The target was parvalbumin, from Euteleostomi.

Target sequence: MGESGRAFTHEKCPGLWVFLGAGSKNLIHRQHRPGELFKRFKMSLTSILAADAIESAVKDCQAPESFCYKKFFQLCGLTKKSPQEVKDVFRILDNDGSGFIEEEELKFFLQRFSPGARVLTDKETKAFLSAADDDNDGRIGAEEFQTMVLS

Starting binder sequence: PSPSEDAERRAMISFAEDMALMTIEMIKMAQAKLAAAGGKSEEIKSNIASNKRILQKILRRIKELQ

Predicted complex (target, then binder):
Amino acid sequence: MGESGRAFTHEKCPGLWVFLGAGSKNLIHRQHRPGELFKRFKMSLTSILAADAIESAVKDCQAPESFCYKKFFQLCGLTKKSPQEVKDVFRILDNDGSGFIEEEELKFFLQRFSPGARVLTDKETKAFLSAADDDNDGRIGAEEFQTMVLS
Amino acid sequence: PSPSEDAERRAMISFAEDMALMTIEMIKMAQAKLAAAGGKSEEIKSNIASNKRILQKILRRIKELQ
Repeated sequence: MGESGRAFTHEKCPGLWVFLGAGSKNLIHRQHRPGELFKRFKMSLTSILAADAIESAVKDCQAPESFCYKKFFQLCGLTKKSPQEVKDVFRILDNDGSGFIEEEELKFFLQRFSPGARVLTDKETKAFLSAADDDNDGRIGAEEFQTMVLS
Repeated sequence: PSPSEDAERRAMISFAEDMALMTIEMIKMAQAKLAAAGGKSEEIKSNIASNKRILQKILRRIKELQ
């Protein structure tokens, strides 16, 4: 529960509701239960990775510039998973289902595991991308992610 | 399409909707932090803009899956 159980109201973010438009009516209704969203997402991740391992991995890199992808994957237990389990985690991290994690999305990597986590610095994001991006296209595919985790 | 393919499509839509709502909450939290910083943090402004672009990509994906 990232916000003490209290949801932000549309009174504090009116421009966001205009941005979403009327076509987002279903999303607006579901916003009244924000804790349920994080619970459902966490259930998907914790079907593969131990919840305490995720927590430890995020805590280990809370200081800016302390993130190391190899250490993070080891601490969260992903390095000990099957190739299919690694692929399943990639799919959870791939926000829009495009098959790729782009640099702009990658900086929010820790927030996918813990919503209150920090944003990666530019240096950390570039190091992470450089380690994974074999073809230098500025994004991480499922194969590149799996190789980076399991090598 | 097979019943299992329809079930997978519906699951992908439901997951993408959840990701969109989570991105909205992250934007709200960042907007609150920006206000607390007096509206002056270019880093927070940049992160908000990034999340708005990510949100638009998710909404397009939902439309494509429907």

All structures and binding effects described here were computed, and none were measured.

The first design, carrying F15L+K57E, was predicted to bind far less well than its parent, the starting binder. F15, on the binder's first helix, had only grazed target R91 and I92, while K57, on the second, had formed a salt bridge with target E102. The new complex could not be placed reliably. Reversing a charge beside a glutamate may have caused repulsion, but the two changes were not separated.

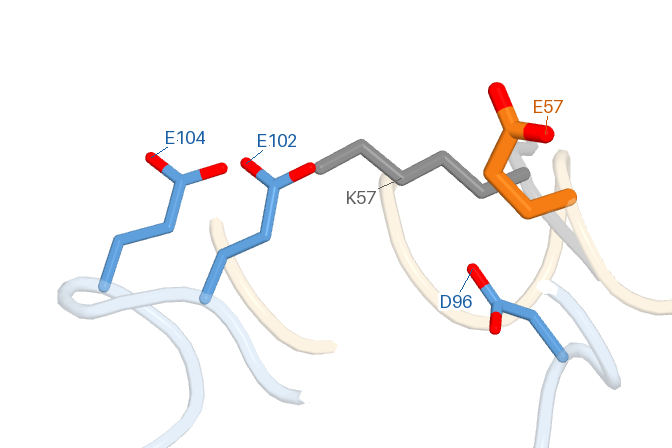
K57E is shown near target D96, E102 and E104, with the old side chain gray, the new one orange and target residues blue. Each close-up shows one of several predicted models, with close polar atoms joined by dashes; the text goes by what most predictions agree on, which may be fewer bonds.

When L21A+N47E was introduced, the prediction was looser binding. L21, on the first helix, had rested against target L27, R30 and L37. N47, on the second, had hydrogen-bonded to target K107 and lain against F108 and V119. No dependable arrangement emerged afterward. Alanine may have left a gap, or glutamate may have suited its partly nonpolar surroundings poorly.

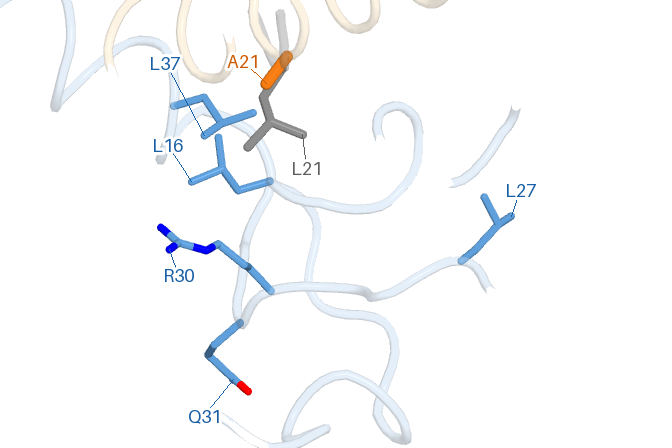
L21A is shown with target L16, L27, R30, Q31 and L37.

K57Q+I58V probably impaired binding severely, according to the prediction. Glutamine removed the charge that had paired with target E102, and valine shortened the neighboring side chain, which had leaned on the target's loop at N95 and D96. The modelled binding position became uncertain, and either change could have contributed. The starting binder remained the parent.

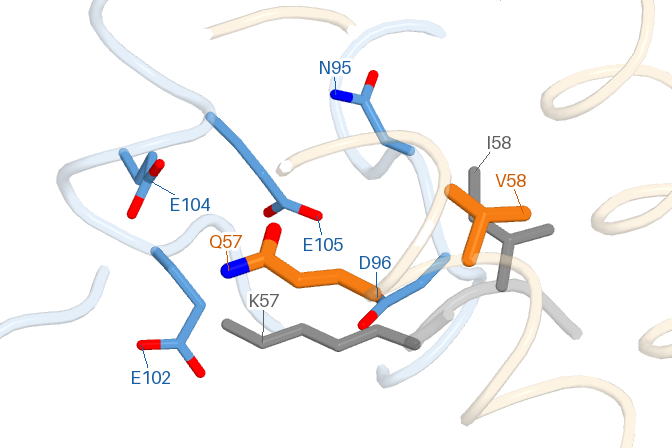
K57Q+I58V is shown with target N95, D96, E102, E104 and E105.

With N47W, the modelled complex weakened greatly. Asparagine had offered target K107 a hydrogen bond while fitting against F108 and V119, whereas tryptophan gave no trustworthy model of the complex. Nearby hydrophobic residues do not guarantee room for a large ring, and this site seemed to prefer a compact, neutral polar group.

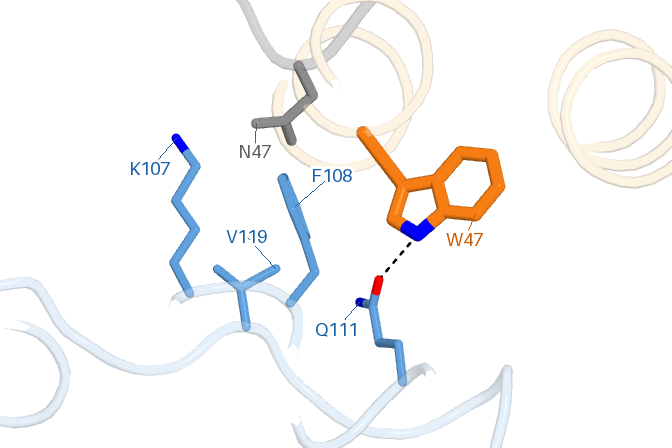
N47W is shown with target K107, F108, Q111 and V119.

With F15H in place, the binder was predicted to bind much better. Where phenylalanine had merely brushed target R91 and I92, histidine hydrogen-bonded to the backbone of R91 and D94 and settled against I92. Its ring nitrogens can engage backbone groups as a phenyl ring cannot, which likely explained the gain. Elsewhere, binder K28 lost its hydrogen bond to the backbone of target F8, and binder L55 and I58 lost contact with target L20 and D96, respectively. This design became the parent.

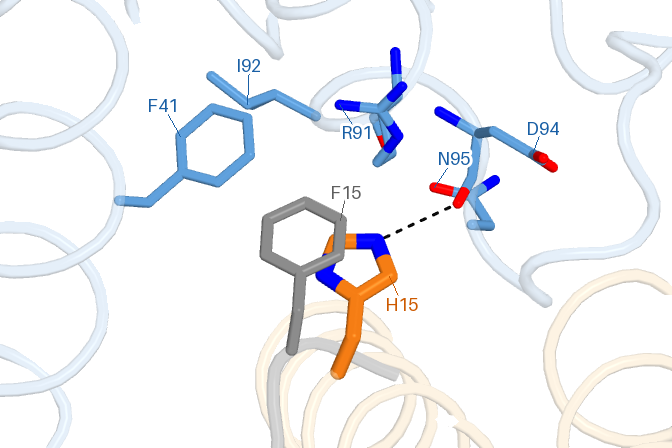
F15H is shown with target F41, R91, I92, D94 and N95.

The design carrying S14E roughly matched its new parent in predicted binding. Serine at this first-helix position had only skimmed target R30, and glutamate did the same. An opposite charge nearby evidently did not ensure a salt bridge, and the change was not kept.

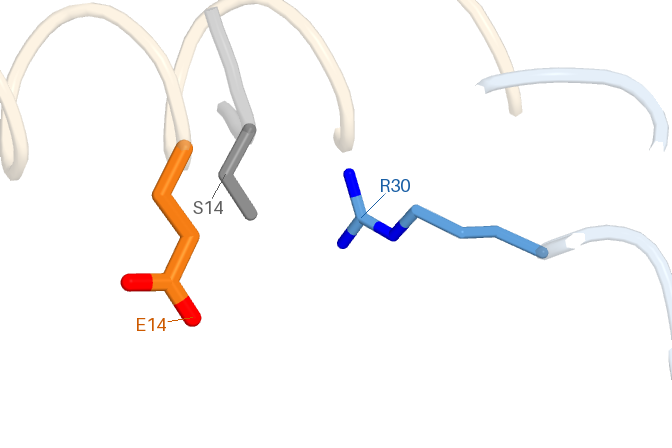
S14E is shown with target R30.

Introducing K57Y gave much looser predicted binding. In this parent, lysine formed salt bridges with both target E102 and E105, but with tyrosine the binder found no convincing placement. This single change suggested that the acidic patch favored a flexible, positively charged side chain over a neutral aromatic one.

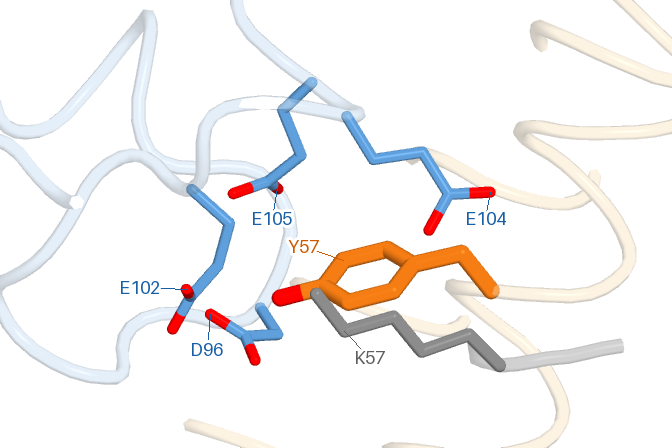
K57Y is shown with target D96, E102, E104 and E105.

D6E probably made little difference to binding, by the computed result. Neither aspartate nor glutamate, near the beginning of the first helix, touched the target consistently. Lengthening the side chain while preserving its charge had little to act on there, and the parent was retained.

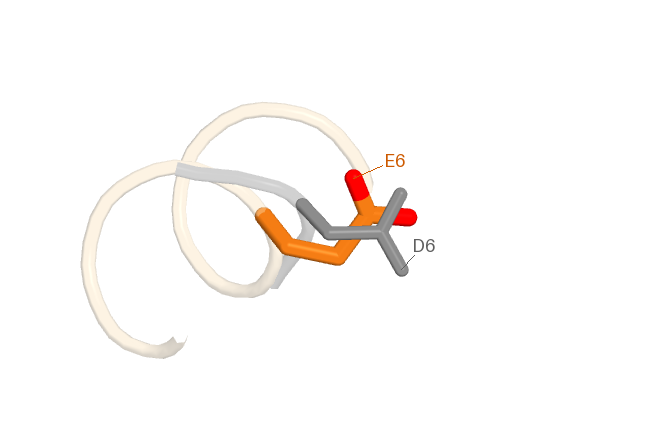
D6E is shown with no target residue close enough to be drawn.

With I24K, the modelled complex stayed about as strong as before. Isoleucine on the first helix had touched target L16, while lysine found no lasting partner. The binder shifted, and its D18 and L21 lost a salt bridge and a packing contact, respectively, with target R30. The contacts did not explain why these losses cost so little. The change was not carried forward.

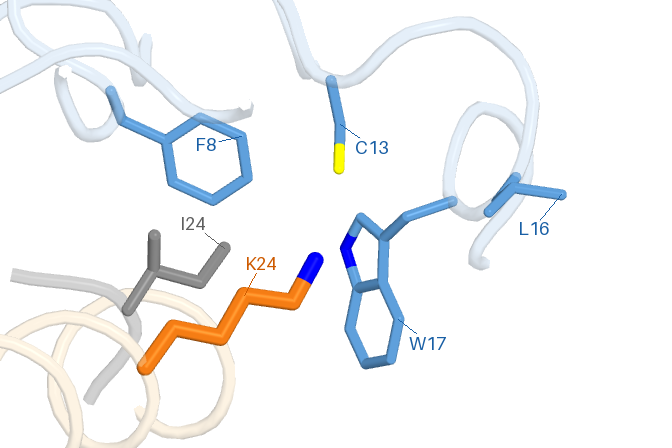
I24K is shown with target F8, C13, L16 and W17.

With R61V in place, the binder was expected to bind far worse. Arginine, late in the second helix, had lain against target D96 and hydrogen-bonded to its backbone. Valine still touched D96, and binder I58 regained contact with it, but the hydrogen bond was gone. A short nonpolar group appeared a poor substitute for a long, positive one beside this acidic loop.

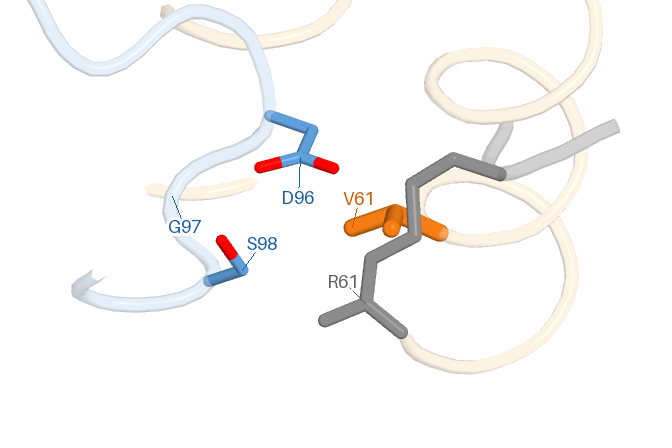
R61V is shown with target D96, G97 and S98.

The design carrying H15Y+E25M fell far behind the parent in predicted binding. H15 had supplied hydrogen bonds to the backbone of target R91 and D94, and E25, further along the first helix, had rested on target P34 and F38. No reliable complex was obtained. Tyrosine may have been unable to reproduce histidine's geometry, although methionine could also have been responsible.

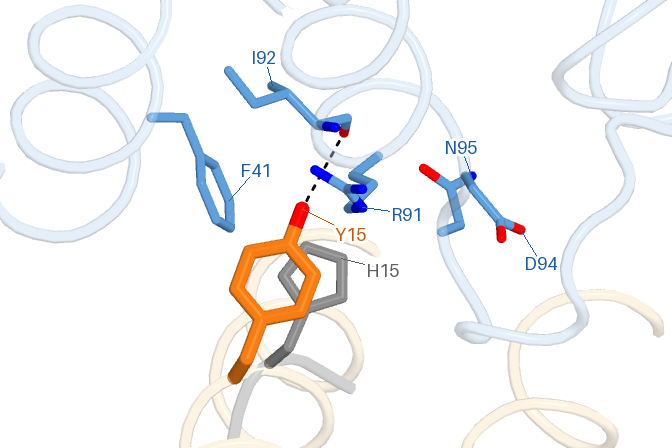
H15Y is shown with target F41, R91, I92, D94 and N95.

When I24M was introduced, predicted binding held steady. Methionine kept isoleucine's contact with target L16 and also reached W17 and L20, while binder D18 lost its contact with target L37. Broader hydrophobic contact brought no clear benefit, so the change was left out. Together with the lysine result, this suggested a tolerant position.

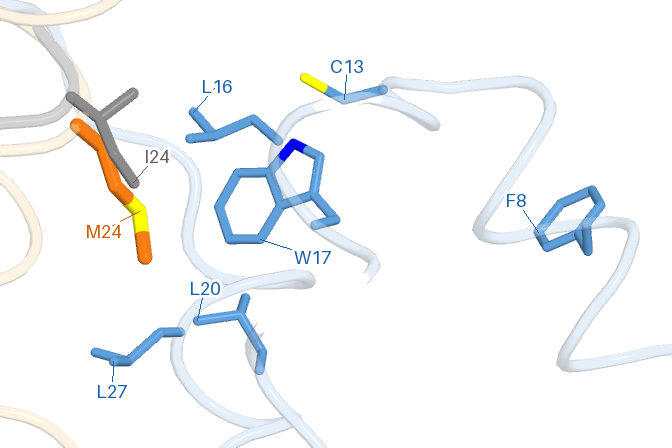
I24M is shown with target F8, C13, L16, W17, L20 and L27.

R61N probably impaired binding, the prediction indicated. Like arginine, asparagine hydrogen-bonded to the backbone of target D96, but it no longer packed against that residue, which binder I58 now touched. Keeping a hydrogen bond was therefore insufficient, and arginine's charge or reach likely mattered too.

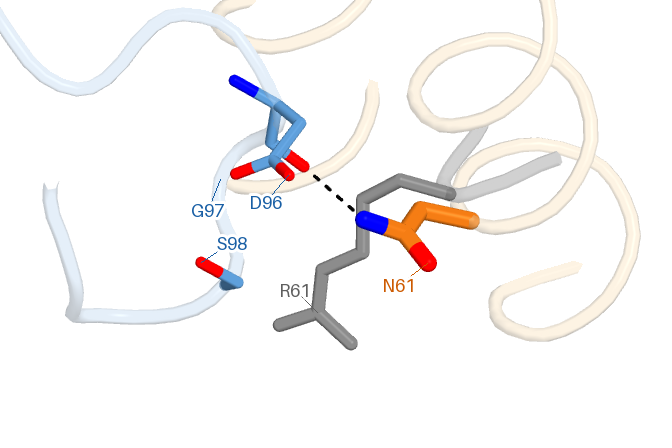
R61N is shown with target D96, G97 and S98.

Owing to S50T, the modelled complex weakened. Serine on the second helix had hydrogen-bonded to target E104 and K107 and sat against E104 and F108. Threonine touched all three but made neither hydrogen bond. Its extra methyl group may have turned the hydroxyl away from its partners, showing how even a conservative change can disturb a close polar fit.

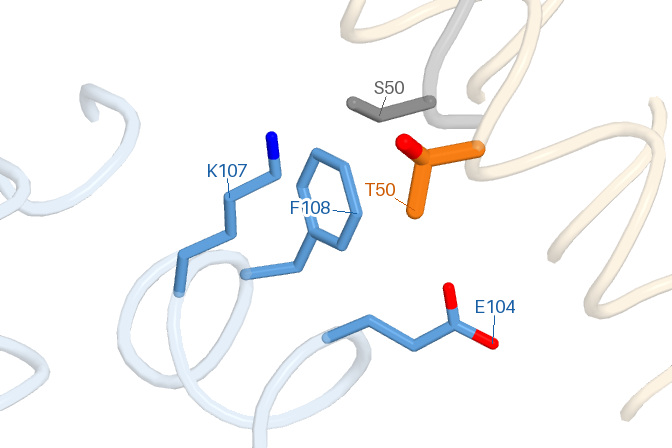
S50T is shown with target E104, K107 and F108.

With K28M in place, the binder was predicted to bind worse. Lysine on the first helix had no persistent target contact in this parent. Methionine reached target C13, but binder H15 lost its packing against target I92. The local contacts did not explain the decline, though that distant loss hinted at a small disturbance in how the helix sat.

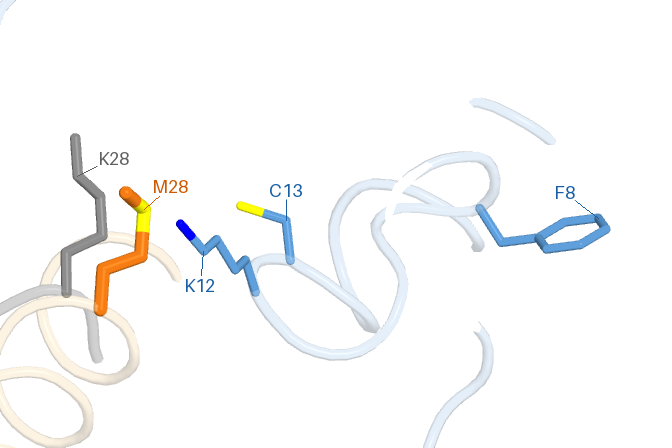
K28M is shown with target F8, K12 and C13.

The design carrying R61I underperformed the parent in predicted binding. Isoleucine preserved arginine's packing against target D96 but lost the hydrogen bond to its backbone. Valine, asparagine and isoleucine all lacked arginine's length and positive charge, the simplest shared explanation for their results. The F15H design remained the parent.

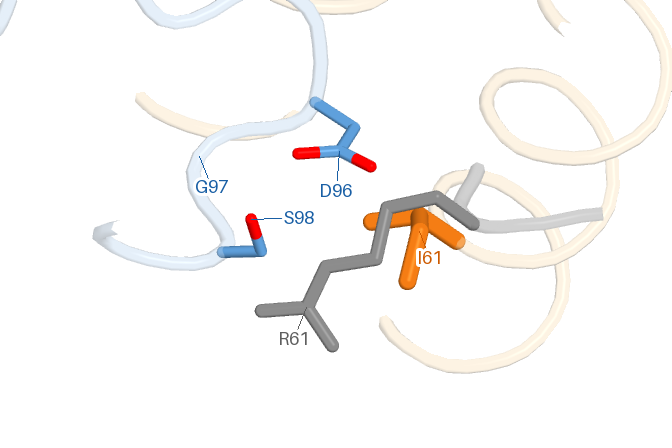
R61I is shown with target D96, G97 and S98.

Introducing K57R left predicted binding about level. Lysine's salt bridges with target E102 and E105 gave way to glancing contacts between arginine and target D96, E102, E104 and E105. Positive charge near this acidic cluster may have mattered more than any particular pairing, consistent with the poor showing of every design that removed it. Lysine was retained.

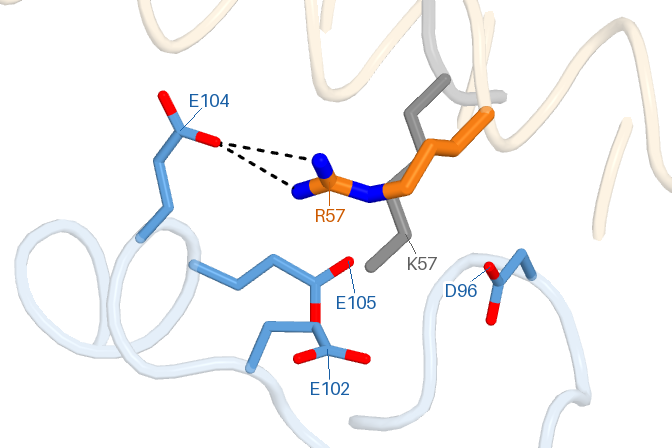
K57R is shown with target D96, E102, E104 and E105.

N51R probably improved binding, according to the prediction. Asparagine on the second helix had lain against target F108. Arginine kept that contact and added a hydrogen bond to target Q111, while binder S14 gained one to target R30. A long side chain with a polar tip seemed well suited to covering the aromatic ring and reaching a partner beyond it. This design, with F15H+N51R, became the parent.

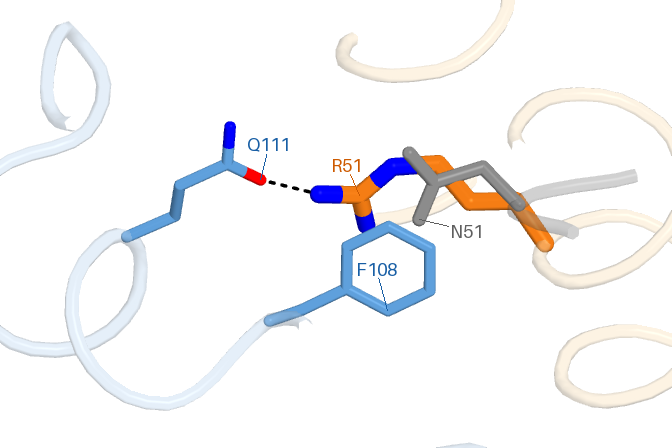
N51R is shown with target F108 and Q111.

With E17Q+L55Q, the modelled complex strengthened. E17, on the first helix, had touched target L27 and R30 and formed a salt bridge with the latter. Glutamine instead hydrogen-bonded to R30 and the backbone of L27, and rested against I28. On the second helix, L55 had grazed target L16, and Q55 only grazed L20.

Elsewhere, binder L21 exchanged target L27 for V18, binder M26 reached target P115, binder I54 reached target E104, and S14 lost its bond to R30. Glutamine can donate a hydrogen bond to a backbone carbonyl, unlike charged glutamate, so position 17 offered a plausible explanation, but neither change was tested alone. Both were kept.

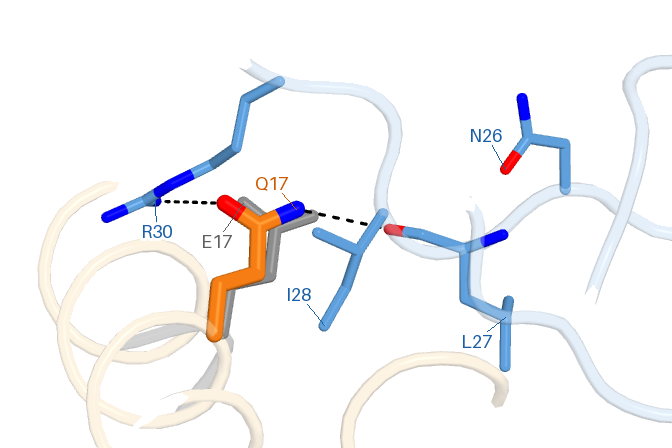
E17Q is shown with target N26, L27, I28 and R30.

The best design overall carried F15H+E17Q+N51R+L55Q. It was predicted to bind far better than the starting binder, with a confidently modelled interface.

Final binder sequence: PSPSEDAERRAMISHAQDMALMTIEMIKMAQAKLAAAGGKSEEIKSNIASRKRIQQKILRRIKELQ

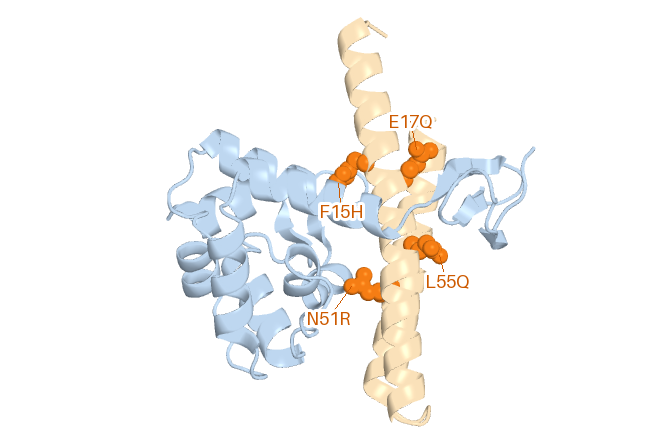
The whole final complex is shown with the target pale blue, the binder pale orange and the side chains that differ from the start as orange spheres.

On the first helix, the predictions favored polar groups able to reach the target's backbone: histidine at 15 for R91, I92 and D94, and possibly glutamine at 17 for L27. Binder D18 paired with target R30 and R40, while binder M19, M22 and M26 covered a largely hydrophobic surface including target L37, F38 and F41, although those four binder positions were never varied. The roles of L21, E25, Q55 and I58 were tested only in paired changes.

On the second helix, they favored compact polar residues, asparagine at 47 and serine at 50, facing target K107 and E104. Long, positive side chains suited the other key positions: arginine at 51 for target F108 and Q111, lysine or arginine at 57 for the acidic cluster, and arginine at 61 for the D96 loop.

The changes tried at binder positions 6, 14 and 24 had little predicted effect. The predictions argued against a bulky ring at 47, branching at 50, methionine at 28, and giving up the positive charge at 57 or 61.